The binder covered a patch of a predicted acetyltransferase from Peptoniphilus ivorii made up of an acidic helix, the loop following it, and the end of a second helix nearby.

The target sequence was MKFTESLPAVEAYNALRLSSGIGNAKAPAQVRRALAGSLYVISGYDGEKLVAMGRIVGDGGITYGIADVMVDRAYQGKGLGEEIVSRIDDWLDANTEGECFIMLLANAGAARFYARHGFRYVDPKMVGMLRT

The starting design, a 68-residue minibinder, was MSPEEREARLRFLLRRARKAFRLIKEKNPEMTGEEVAARVFRKAAGRYGLTPEEERAILALLAELVAS

Modelled complex:
């Protein structure tokens, strides 16, 4: 298993969205813009196959989002998600100062996973708001 | 959070705090252990939304590291 900070190909990104079960493919131009606009991208490969990834978006100072933490269904349960989030934590440790907001939206089945990695629900003083 | 999730989260928090203490101390040899511990704790509290139990556990770990 090889991890790299090089951006994955658009087609590999979309294949991982489908194989991980996170959602549908996105338009190629949208994917290119999203990957290029990320503060950090970590990708895991089995040979040439993209099987895991995650990315950080944000302003580089105060507000950050964790997005596209995805593991190919056939590779789940092998610690790849934990490796991805550990590398995200390492980047945040090295690249942030003081208090900042580090946020994500998790599928309900992933809440326990993120809780083990230091995330908590925003409560009771704030709520999450979504616009699609 | 389940008892299992609380225990796993605590182990995670302690692992991150230990790593941070070691790395900050190595990069800043002029800082006292107490100064490093305070920086580690402040960062953890701001990032993870610590419970009082978690705060006590992290502080206990950091005190142990300062003493060693």
């Amino acid at each position: 298993m090889k991890f790299t900070e090089s951006l994955p190909a658009v087609e590999a990104y979309n294949a991982l969205r489908l194989s991980s079960g996170i959602g549908n493919a996105k338009a190629p131009a949208q994917v290119r813009r999203a990957l290029a606009g990320s503060l950090y991208v970590i990708s895991g490969y089995d040979g040439e196959k993209l099987v895991a990834m995650g990315r950080i978006v944000g302003d580089g100072g105060i507000t950050y989002g964790i997005a596209d933490v995805m593991v190919d269904r056939a590779y789940q349960g092998k610690g790849l998600g934990e490796e991805i989030v550990s590398r995200i934590d390492d980047w945040l440790d090295a690249n942030t100062e003081g208090e900042c907001f580090i946020m994500l939206l998790a599928n309900a089945g992933a809440a326990r996973f993120y809780a083990r990695h230091g995330f908590r629900y925003v409560d009771p003083k704030m709520v999450g708001m979504l616009r699609t | 959070m389940s008892p299992e999730e609380r225990e796993a989260r605590l182990r995670f928090l302690l692992r991150r705090a230990r790593k941070a203490f070691r790395l900050i101390k190595e990069k800043n040899p002029e800082m006292t252990g107490e100064e490093v511990a305070a920086r580690v704790f402040r960062k953890a509290a701001g990032r993870y939304g610590l419970t009082p139990e978690e705060e006590r556990a992290i502080l206990a770990l950091l005190a142990e590291l300062v003493a060693s």

All structures and binding outcomes described here were computed, not measured. Each variant was compared with the parent sequence, meaning the best design up to that point.

The first variant combined F12T and R16V in the binder's first helix. Phe12 had rested against the target's Arg116, His117 and Gly118, while Arg16 formed salt bridges with Asp90 and Asp93. Predicted affinity fell, and no reliable binding mode emerged. Losing the ring, the charge or both could have been responsible.

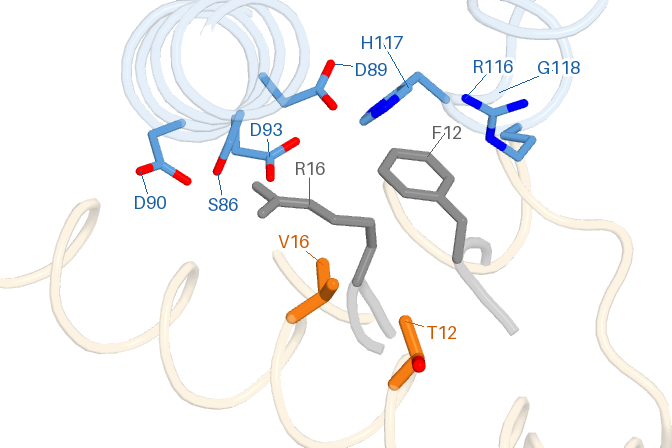
R16V and F12T near target Asp90, Asp93 and His117, with old side chains in gray, new ones in orange and target residues in blue. Each close-up shows one of several predicted models, with close polar atoms joined by dashes; the text goes by what most predictions agree on, which may be fewer bonds.

F12A, K43E and R47K came next. Besides Phe12, they replaced Lys43, which grazed the target's Asp93 and Thr96, and Arg47, which paired with Asp93 and hydrogen-bonded to Thr96. The calculation disfavored the variant and left its placement uncertain. Lysine preserved the charge at position 47, but the other mutations removed a ring and put an acid near an acidic surface.

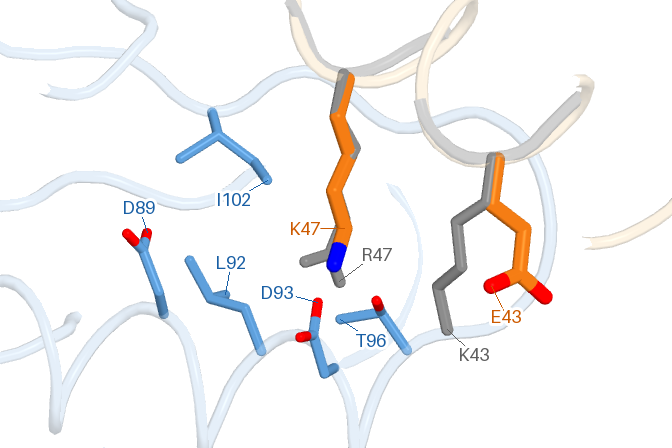
R47K and K43E near target Asp93 and Thr96, with the variant laid onto the earlier pose.

R9E, R16H and R47I replaced three arginines: Arg9, which only brushed the target's Ala115, and the two that bridged to its aspartates. This combination was predicted to diminish binding and gave no dependable complex. Neither mostly neutral histidine nor isoleucine was likely to sustain those ion pairs.

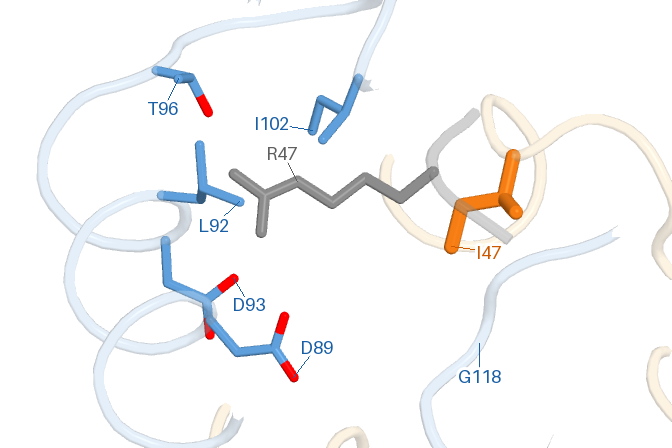
R47I near target Asp93 and Thr96, with the variant laid onto the earlier pose.

Among the residues changed by S2G, R39K and Y48D, only Tyr48 had a steady partner, the target's Gly118. Predicted affinity dropped, and the binder could not be placed with confidence. Glycine leaves backbone exposed for a ring to cover, a role that a short, charged aspartate would probably fill poorly.

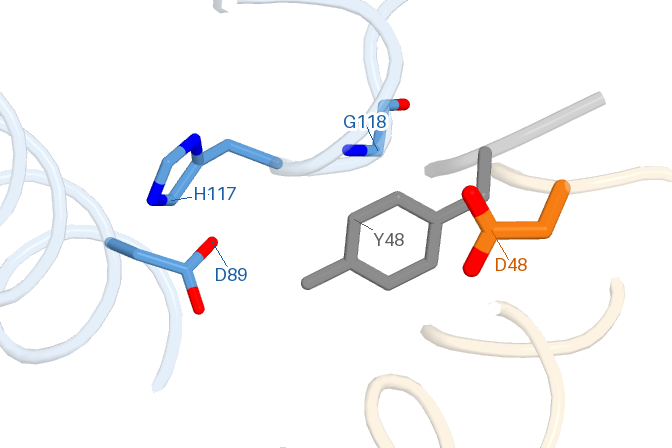
Y48D beside target His117 and Gly118.

K19N, R47L and Y48N altered Lys19, which formed a salt bridge with the target's Asp90, along with the Arg47 and Tyr48 contacts. The variant was disfavored by the calculation, with no settled pose. Two positive charges and a ring had gone together, so the blame could not be apportioned.

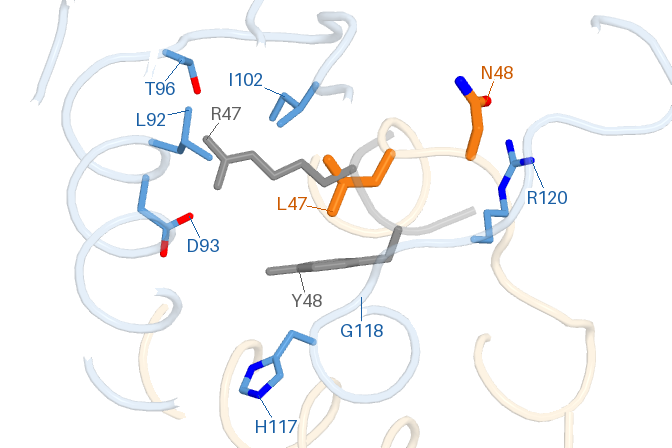
R47L and Y48N near target Asp93, Thr96 and Gly118, with the variant laid onto the earlier pose.

K43E was then made alone, at the second-helix lysine that lightly met the target's Asp93 and Thr96. Predicted affinity fell, and the docking was again uncertain. Repulsion from Asp93 and Glu97 was a plausible cause, since a side chain can feel neighboring charges while making little direct contact.

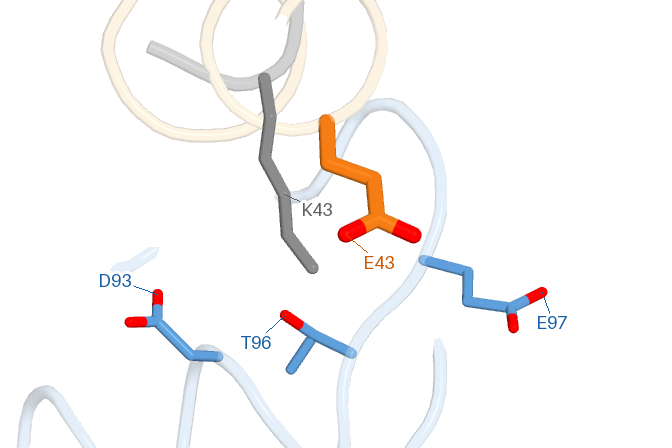
K43E near target Asp93, Thr96 and Glu97.

L23I changed a first-helix leucine that had no consistent contact with the target. Predicted affinity rose sharply, and the variant became the parent sequence. Ile23 lay against the target's Asp90, Asp93 and Ala94, and the binder's Arg39 now met Glu97. Because the two side chains are isomers, the gain probably came from shape, with branching closer to the backbone better fitting the target helix.

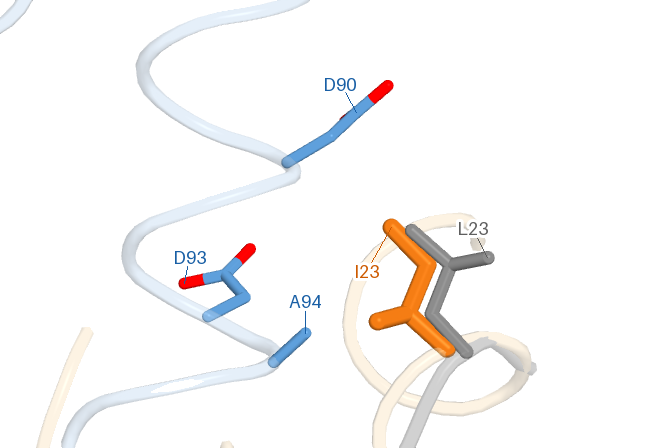
L23I against target Asp90, Asp93 and Ala94, with the old binder laid onto the new pose.

R16K, I24Y and Y48F followed. In the new parent, Arg16 lay along the target's Asp89 while bridging Asp90 and Asp93, Ile24 skimmed Asp93, and Tyr48 covered His117 and Gly118. The calculation strongly disfavored the variant and found no trustworthy arrangement. Lysine may have spanned two carboxylates less well than arginine, though added bulk at position 24 or the missing hydroxyl at 48 could also have mattered.

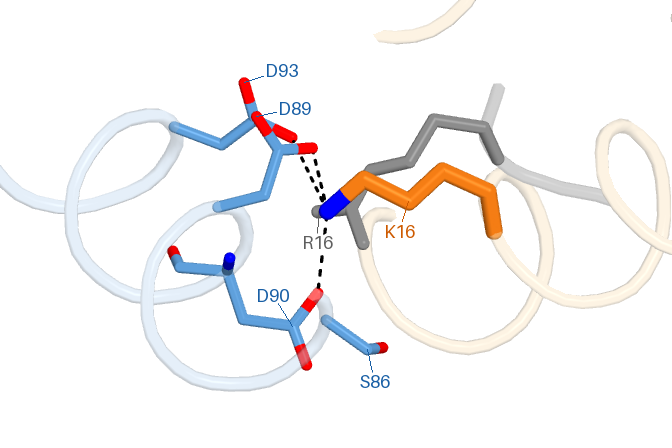
R16K near target Asp89, Asp90 and Asp93.

R16D and R47K changed both arginines that paired with the target's Asp93. Together they were predicted to diminish binding greatly, and the pose became unreliable. An aspartate at position 16 would have faced a cluster of like charges, making it the likelier culprit.

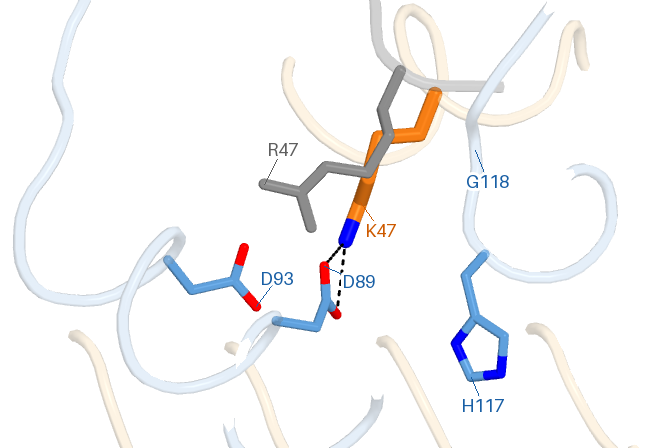
R47K near target Asp89 and Asp93.

K19R and Y48E replaced the lysine paired with the target's Asp90 and the tyrosine over His117 and Gly118. Predicted affinity fell steeply, with no well-defined complex. Position 19 stayed positive, so suspicion rested more on the exchange of a ring for an acid.

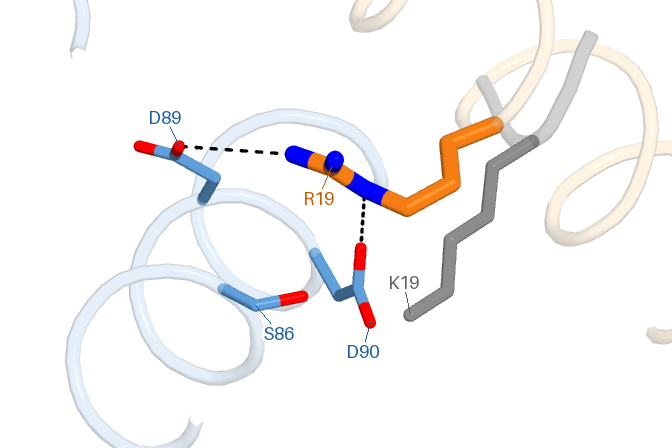
K19R near target Ser86, Asp89 and Asp90.

K43L, G46H and I58V were introduced together. Lys43 had by now been hydrogen-bonding to the target's Thr96, including its backbone, whereas Gly46 and Ile58 had no regular partners. The calculation favored this variant, and all three mutations were carried forward. Leu43 leaned on the target's Glu97 and His46 on Glu99, while Val58 stayed clear. Hydrogen bonds appeared from Arg16 to the target's Asp89 backbone, Lys27 to Asn95, and Arg47 to Thr96, although Glu5 lost a salt bridge to Arg112 and Tyr48 left His117. Broader coverage of the loop may have outweighed these losses, but no single mutation could be credited.

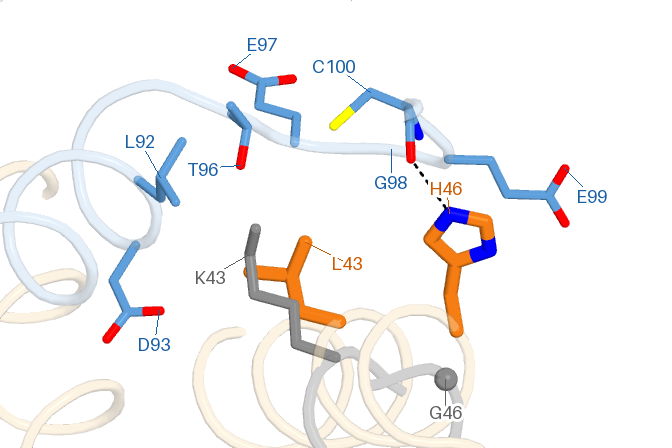
K43L and G46H along target Thr96, Glu97, Gly98 and Glu99.

I23F, H46Q and P52A altered the isoleucine on the target's acidic helix, the histidine against Glu99, and a proline without lasting contacts. A large fall in predicted affinity followed, and no convincing pose was found. Phenylalanine may have been too bulky for the site at position 23, though it was not tested alone.

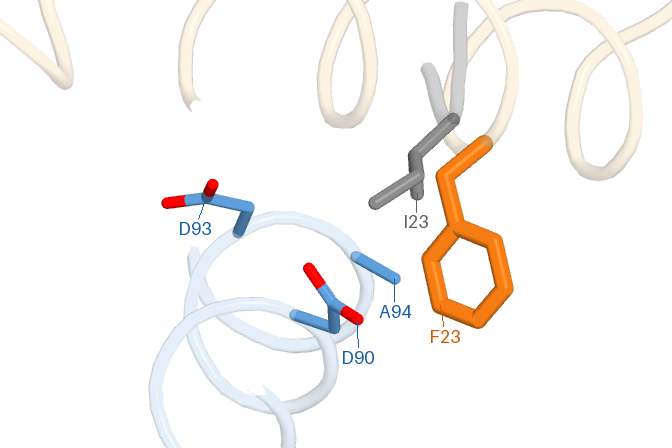
I23F near target Asp90, Asp93 and Ala94.

F12L changed only the ring lying on the target's His117 and Gly118. It was predicted to diminish binding. Leu12 still met His117 but not Gly118, and the binder's Lys27 lost its hydrogen bond to Asn95. Hydrophobicity alone seemed insufficient where a broad, flat side chain had fitted.

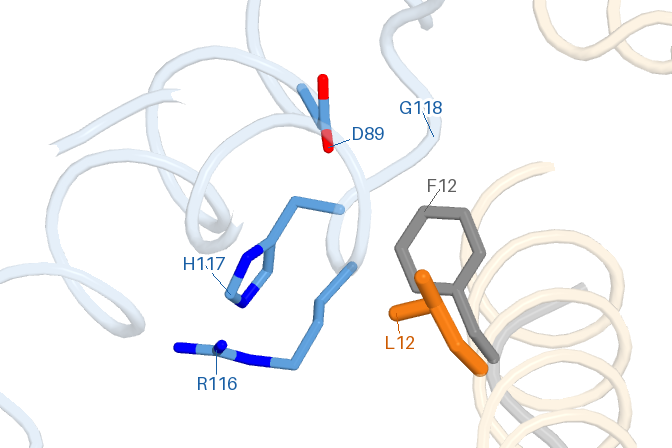
F12L beside target His117 and Gly118.

F12K, R15Q and L43I changed the same ring, an arginine with no stable contact, and the leucine on the target's Glu97. The calculation heavily disfavored them. Lys12 and Gln15 found no steady partners, and Ile43 merely grazed Asp93. The binder's Arg39 gained a hydrogen bond to the Thr96 backbone, but Arg16 and Lys19 lost theirs to Asp89 and Ser86, and Ala20 left Asp93. The first helix appeared to have loosened its hold.

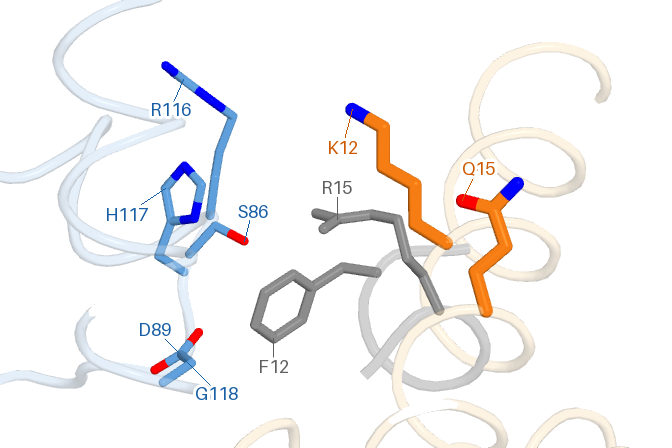
F12K and R15Q near target Asp89, His117 and Gly118.

K27L replaced a lysine that lay against the target's Ala94 and hydrogen-bonded to its backbone and to Asn95. Predicted affinity dropped markedly. Leu27 kept the contact with Ala94 but made neither hydrogen bond. The end of the target helix, with its exposed carbonyls, probably needed a positively charged donor.

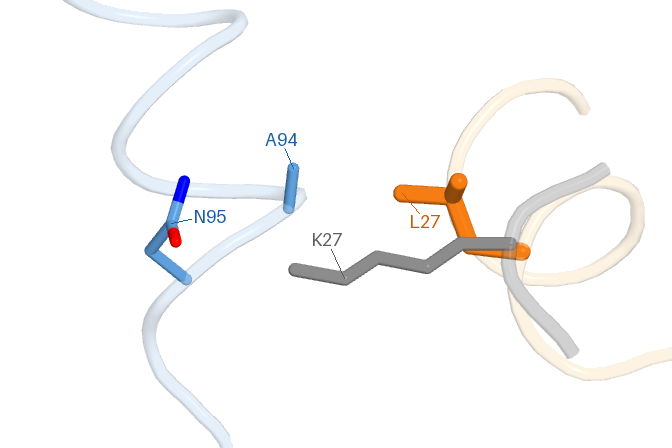
K27L beside target Ala94 and Asn95.

A8E and G49A changed a first-helix alanine and a loop glycine, neither in steady contact with the target. The pair was predicted to boost binding and was kept. Glu8 only just reached the target's Arg116 and Ala49 its Arg120, while Leu43 extended onto Gly98. Charge attraction or a stiffer loop might have helped, but such light contacts did not clearly explain the gain.

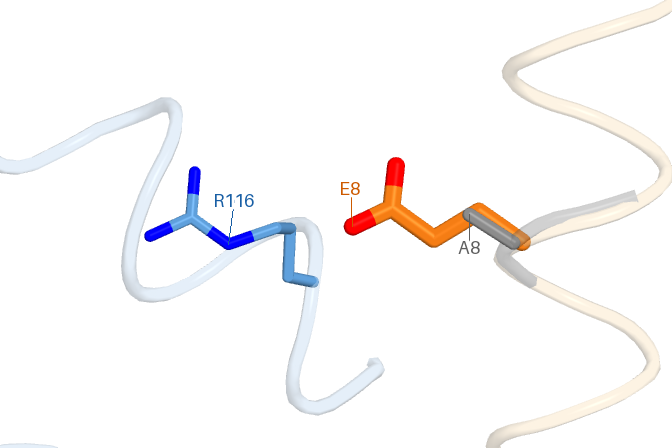
A8E near target Arg116.

This variant was the best overall, with a confidently modelled interface and far higher predicted affinity than the start. It carried A8E, L23I, K43L, G46H, G49A and I58V.

Its sequence was MSPEEREERLRFLLRRARKAFRIIKEKNPEMTGEEVAARVFRLAAHRYALTPEEERAVLALLAELVAS

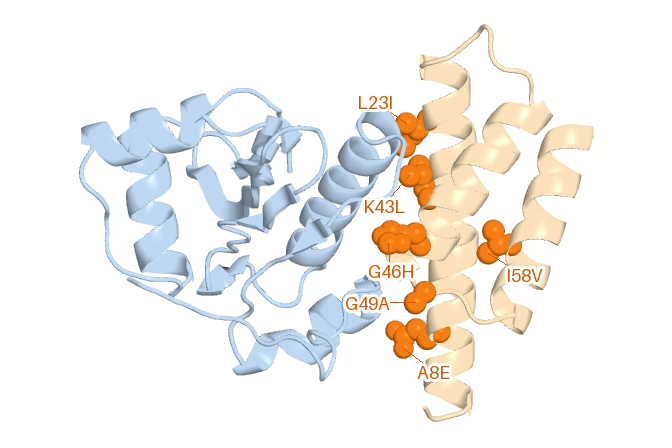
The final complex, with the target in pale blue, the binder in pale orange and side chains that differ from the start as orange spheres.

The predictions favored a binder that met the target's Asp90 and Asp93 with positive side chains: Arg16, Lys19 and Arg47, though none was mutated alone. Single mutations gave firmer support to a branched isoleucine at binder position 23 against the acidic helix, a hydrogen-bonding lysine at 27 by Ala94 and Asn95, and an aromatic ring at 12 against His117. The preferred design also kept Tyr48 over the target's Gly118, covered the loop from Glu97 to Glu99 with Arg39, Arg42, Leu43 and His46, and paired Glu5 with Arg112. The calculations argued against leucine at binder positions 12, 23 and 27, against an acid at 43, and, less directly, against acids at 16 and 48 or a bulky ring at 23.